# Nanobody variants against a DNA mismatch repair protein

Target, DNA mismatch repair protein: MSDTLITSLPEVPYATPRLSSPRTHLVRASDHLWRVQDDDGRVLGHLRLVPHPLGIRYRAERLHLATATFRLVGDFWNPDDVVAALRAG

Starting nanobody, numbered sequentially along the chain: QVQLQESGGGLVQAGGSLRLSCAASGFSITNYLVGWYRQAPGKEREFVAAIQSETITYYADSVKGRFTISRDNAKNTVYLQMNSLKPEDTAVYYCAAQGTYYGGGGAYWGQGTQVTVSS

All structures and effects described here were predicted by computation, and none was measured experimentally.

## CDR2 and CDR3

Variant Ile56→Val was annotated as affinity-lowering in the prediction, relative to the starting design, the first incumbent. In CDR2, Ile56 had rested against target loop residues Gly41 and Arg42, whereas the mutant could not be placed reliably on the target. Valine, one carbon shorter, may have reached this loop less well.

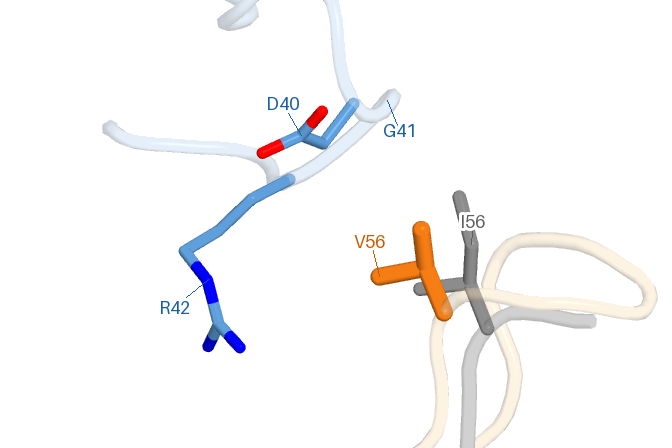
Ile56→Val near target Asp40, Gly41 and Arg42, with the old side chain in gray, the new one in orange and target residues in blue. Throughout, dashed lines are the polar contacts of just the one model drawn; the text follows the consensus of the predictions, so the two can differ.

All told, the Tyr101→Ser mutant was expected to bind the target more weakly. Tyr101, in CDR3, had only grazed target Ser30, and the mutant yielded no dependable binding geometry. So marginal a contact did not explain the loss.

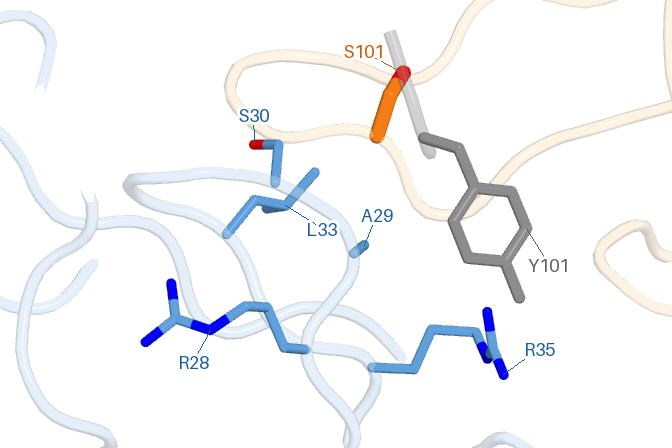
Tyr101→Ser, superposed on the earlier design's pose, near target Ala29, Ser30 and Leu33.

Per the model, Ile56→Ser probably impaired recognition of the target. Its placement was uncertain, as with valine. A small polar side chain was presumably a poor substitute for isoleucine against target Gly41 and Arg42.

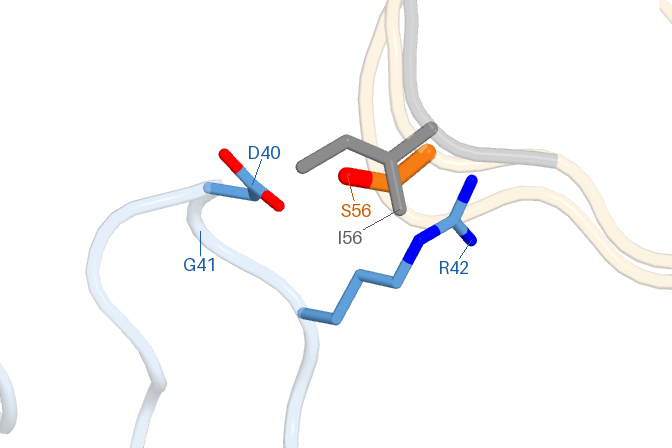
Ile56→Ser, superposed on the earlier design's pose, near target Asp40, Gly41 and Arg42.

With the incumbent as the baseline, Gln98→Leu raised predicted affinity for the target. This CDR3 glutamine had lain against target Ala68 and Phe70, and leucine retained only the Ala68 contact. The benefit may therefore have come from a better chemical match, since leucine can cover a nonpolar surface without the cost of burying an amide. The replacement was carried forward.

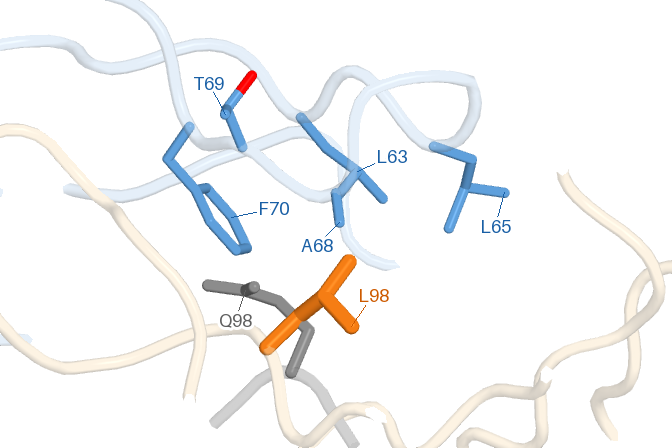
Gln98→Leu near target Leu63, Leu65, Ala68, Thr69 and Phe70.

In our computational screen, Gly105→Trp was predicted to leave binding unchanged. A main-chain hydrogen bond between this CDR3 glycine and target Phe70 gave way to tryptophan packing against target Glu61 and Phe70, while binder Leu33 gained contact with target Leu65. These changes may have offset one another, and glycine was retained.

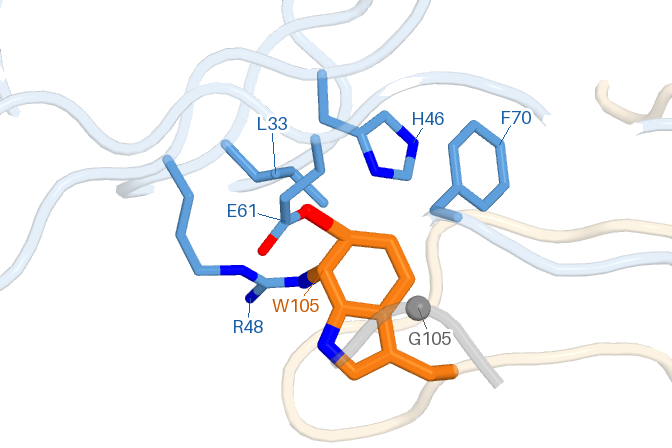
Gly105→Trp near target His46, Arg48, Glu61 and Phe70.

Variant Gly99→Ile was computationally annotated as affinity-preserving. The backbone of Gly99, in CDR3, had hydrogen-bonded to target His46, whereas isoleucine found no lasting partner. Binder Leu33 again reached target Leu65, possibly compensating, and the incumbent stood.

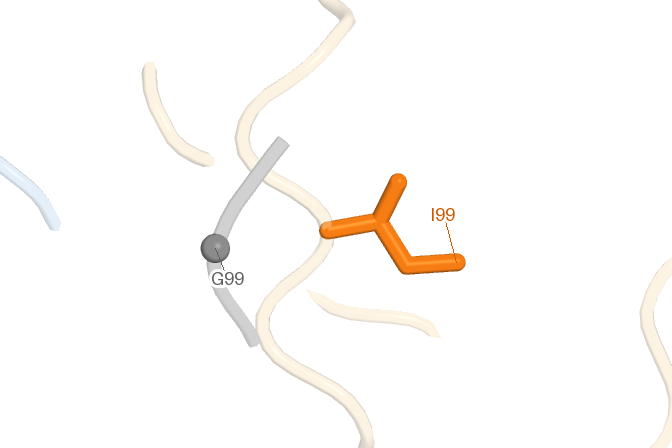
Gly99→Ile, with the earlier binder superposed on the new pose.

## CDR2 and the target loops

All told, the Tyr58→Phe mutant was predicted to bind more weakly than the incumbent. Both rings lay against target Leu65, which binder Leu33 also touched in the mutant. The result suggested a role for the tyrosine hydroxyl, although the contacts did not reveal one.

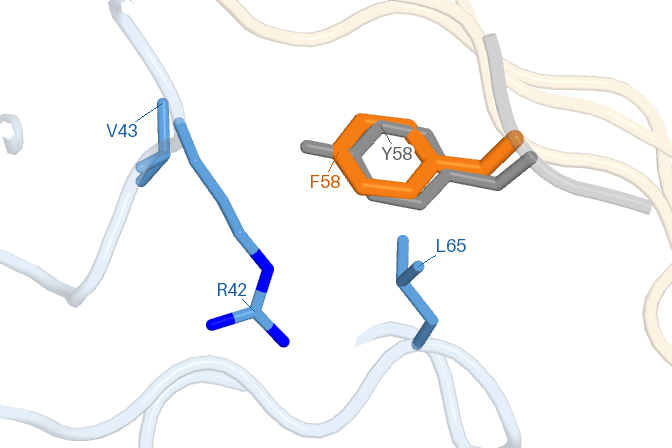
Tyr58→Phe near target Arg42, Val43 and Leu65.

Per the model, Ile56→Trp probably weakened recognition of the target. Tryptophan kept the contact with target Arg42 and both touched and hydrogen-bonded to Asp40. However, target Gly41 lost its packing at this position and its backbone hydrogen bond with binder Gln52. Together with the valine and serine mutants, this suggested that the loop favored the particular size and shape of isoleucine.

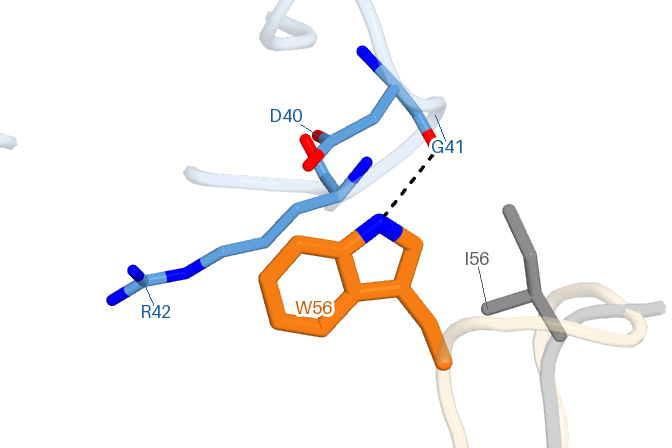
Ile56→Trp near target Asp40, Gly41 and Arg42.

## Positions across the three CDRs

With the incumbent as the baseline, Gly104→Lys kept computed affinity level. Neither residue at this CDR3 position engaged the target persistently, so the added charge apparently went unused. A new contact between binder Leu33 and target Leu65 brought no evident advantage.

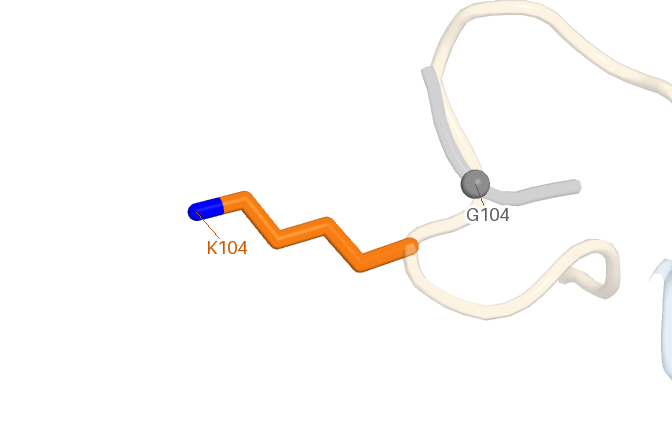
Gly104→Lys, with the earlier binder superposed on the new pose.

In our screen, Tyr32→Phe was predicted to leave binding unchanged. Either ring at this CDR1 position merely brushed target Arg35. Unlike the hydroxyl of binder Tyr58, this one appeared dispensable.

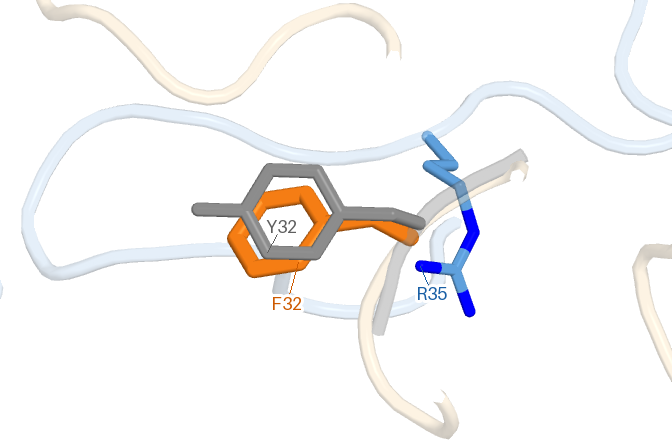
Tyr32→Phe near target Arg35.

Variant Thr57→Gln was annotated as affinity-preserving in the prediction. Both residues at this CDR2 position made only glancing contact with target Arg42, which may explain the tolerance. The adjacent binder Tyr58 came to lie against Arg42, without a net benefit.

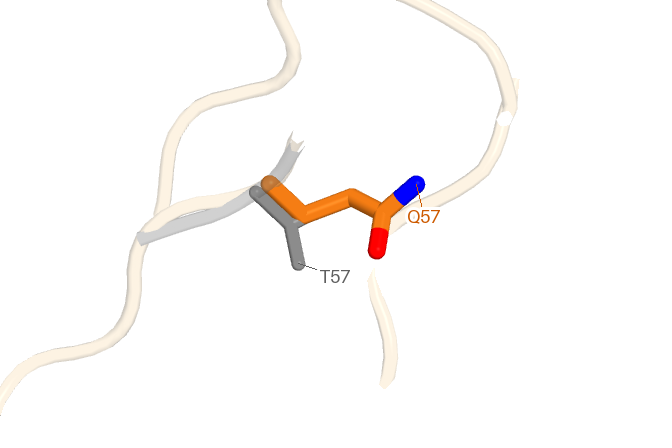
Close-up of Thr57→Gln in the binder.

All told, the Gly104→Arg mutant was expected to bind the target no differently. Like glycine and lysine, arginine formed no stable contact, although binder Tyr58 gained one with target Arg42. Positive charge seemed to offer nothing at position 104.

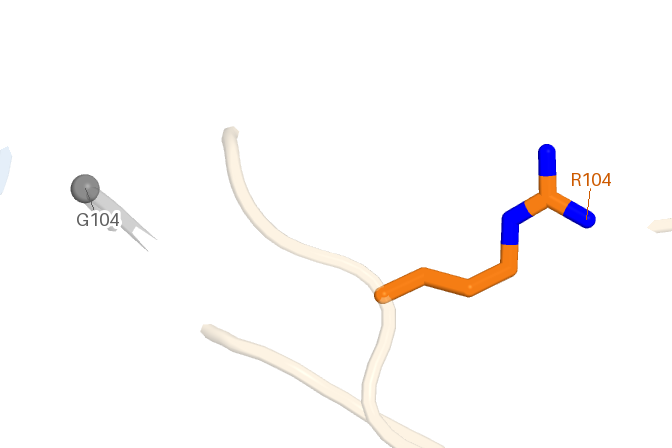
Gly104→Arg, with the earlier binder superposed on the new pose.

## CDR3 and the target strands

Per the model, Tyr101→Asn probably left recognition of the target intact. Tyrosine had no consistent partner in this incumbent, whereas asparagine hydrogen-bonded to target Arg48. Such a bond competes with water and may have yielded little overall. The replacement was not adopted from this mutant.

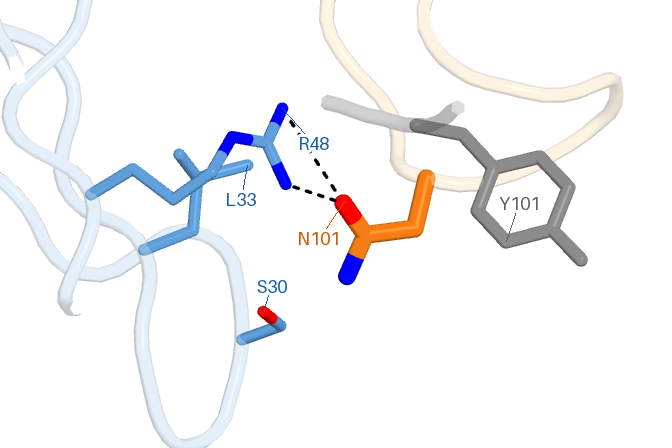
Tyr101→Asn near target Ser30, Leu33 and Arg48.

Against the incumbent, Leu98→Phe lowered predicted affinity for the target. Phenylalanine preserved the contact with target Ala68 and added Leu63, while binder Leu33 reached target Leu65. The extra contacts did not account for the decline, but a rigid aromatic ring may have fitted less comfortably than leucine, which was kept.

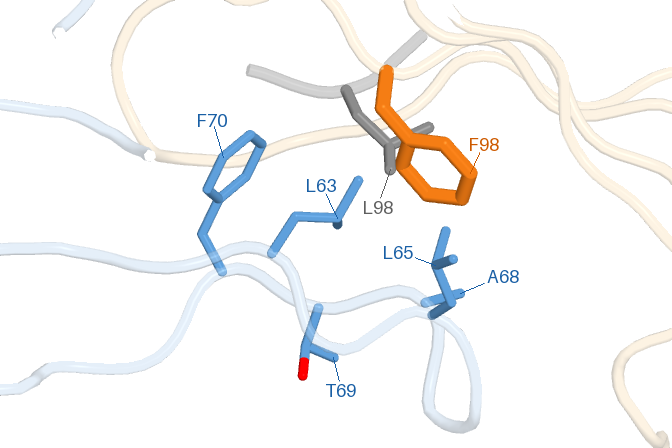
Leu98→Phe near target Leu63, Leu65, Ala68, Thr69 and Phe70.

In our computational screen, Gly103→Arg was predicted to leave binding as it was. The glycine backbone had hydrogen-bonded to target Arg48, and the incoming arginine held no sustained contact. New packing of binder Tyr58 against target Arg42 may have balanced the loss. The incumbent still carried only Gln98→Leu.

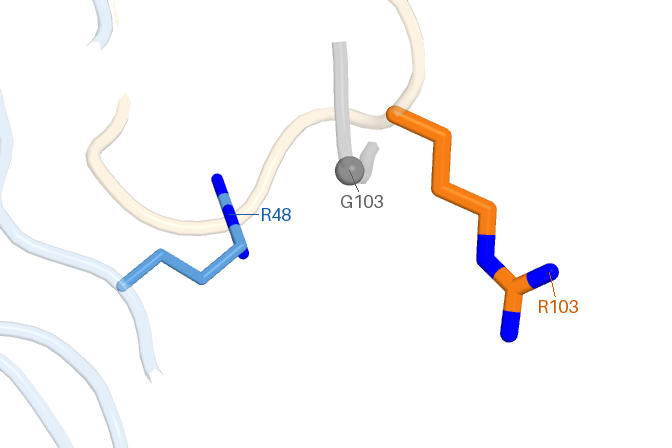
Gly103→Arg near target Arg48.

Variant Thr100→Leu was annotated as strongly affinity-enhancing in the prediction. Threonine had touched target Ala29 and Leu33, whereas leucine settled against target Val43 and Phe70. Binder Leu98 also gained contact with target Thr69, and binder Tyr101 with target Arg35, which lost its hydrogen bond to the backbone of binder Asn31. These shifts suggested that CDR3 had repositioned, with leucine occupying a hydrophobic patch less suited to the shorter, polar threonine. This mutant became the incumbent.

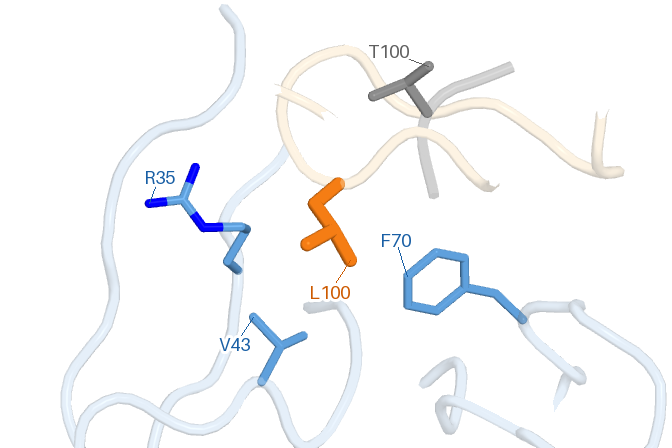
Thr100→Leu near target Arg35, Val43 and Phe70, with the earlier binder superposed on the new pose.

All told, the Tyr101→Asn mutant of the new incumbent was predicted to bind more strongly. Where tyrosine had leaned on target Arg35, asparagine hydrogen-bonded to it and touched target Ala29. The backbone of binder Leu100 also gained a hydrogen bond to target His46. The same replacement had been neutral beside Thr100, so Leu100 had probably brought position 101 to a site where a short amide was useful. It was carried forward.

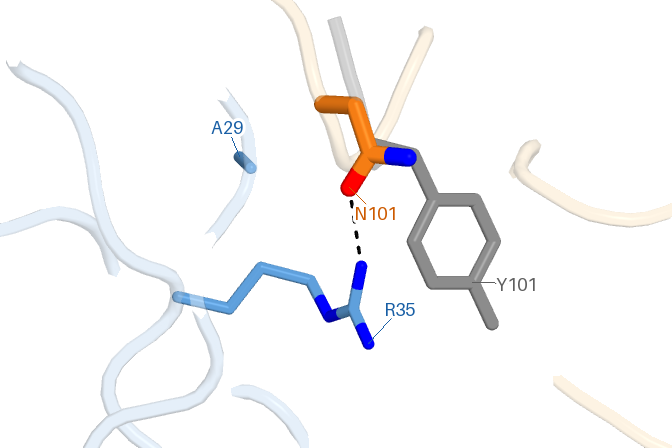
Tyr101→Asn near target Ala29 and Arg35.

## Neighboring positions in CDR2 and CDR3

Per the model, Thr57→Val probably left recognition of the target intact. Both residues hydrogen-bonded to target Arg42 through their backbone. As with glutamine, the identity of this side chain seemed to matter little, and threonine was retained.

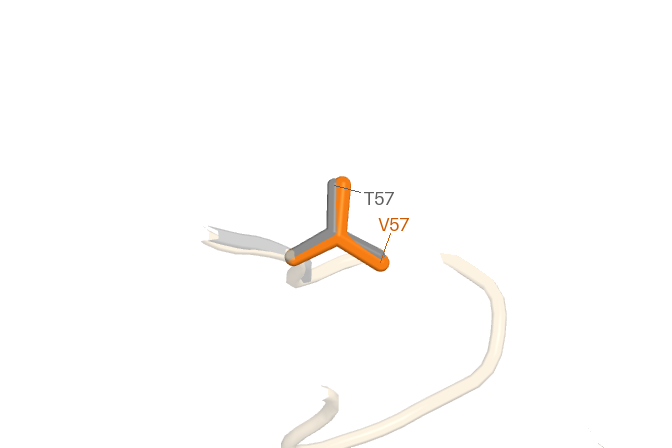
Close-up of Thr57→Val in the binder.

Relative to the incumbent, Tyr102→Arg kept predicted affinity at baseline. Both side chains only skimmed target Leu33, His46 and Phe70, consistent with a minor role. A new main-chain hydrogen bond between binder Ala107 and target Ala68 gave no clear advantage, and the replacement was not adopted.

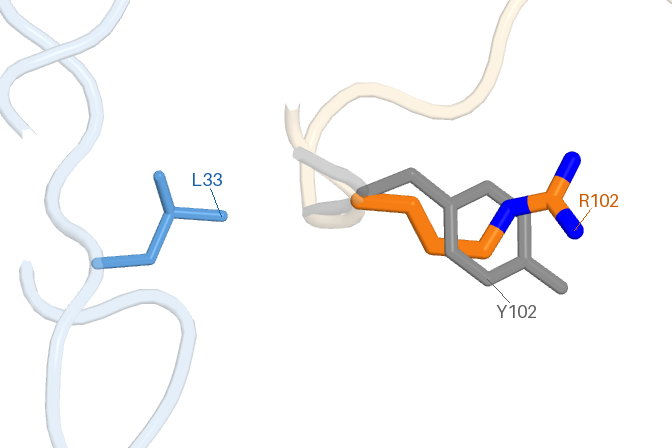
Tyr102→Arg near target Leu33.

## The interface as a whole

The best design combined Gln98→Leu, Thr100→Leu and Tyr101→Asn. It was predicted to bind far better than the starting nanobody, and its interface was modelled with confidence.

Final nanobody: QVQLQESGGGLVQAGGSLRLSCAASGFSITNYLVGWYRQAPGKEREFVAAIQSETITYYADSVKGRFTISRDNAKNTVYLQMNSLKPEDTAVYYCAALGLNYGGGGAYWGQGTQVTVSS

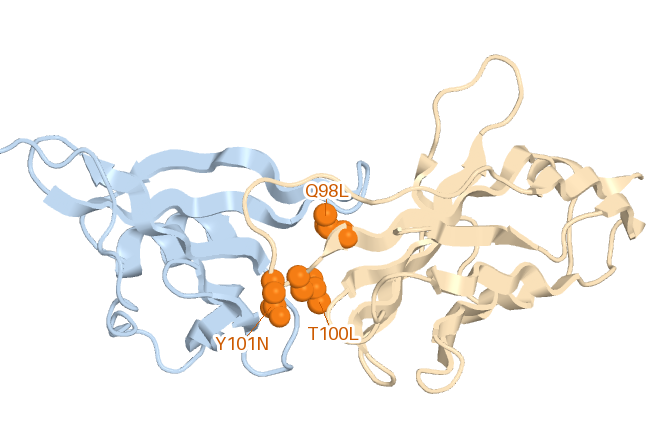
The final complex, with the target in pale blue, the binder in pale orange and side chains differing from the start as orange spheres.

The predictions favored medium-sized aliphatic side chains in CDR3: binder Leu98 against target Ala68, Thr69 and Phe70, and binder Leu100 against target Val43. With Leu100 present, they favored asparagine at binder position 101, hydrogen-bonded to target Arg35. The backbones of binder Leu100 and Gly103 added bonds to target His46 and Arg48, respectively.

In CDR2, the predictions favored Ile56 against target Gly41 and Arg42, and Tyr58, with its hydroxyl, against target Arg42 and Leu65. Binder Gln52 hydrogen-bonded to the target backbone at Gly41 and Val43, while binder Leu33 and framework residues Tyr37 and Phe47 covered the nonpolar patch of target Leu63, Leu65 and Ala68. These four binder positions were not varied.

The predictions disfavored smaller or much bulkier residues at binder position 56, phenylalanine at 58 or 98, and, in the starting background, serine at 101. Positive charge at positions 102 to 104 brought no predicted gain. Overall, matching side-chain shape and polarity to the local surface appeared to matter more than adding contacts.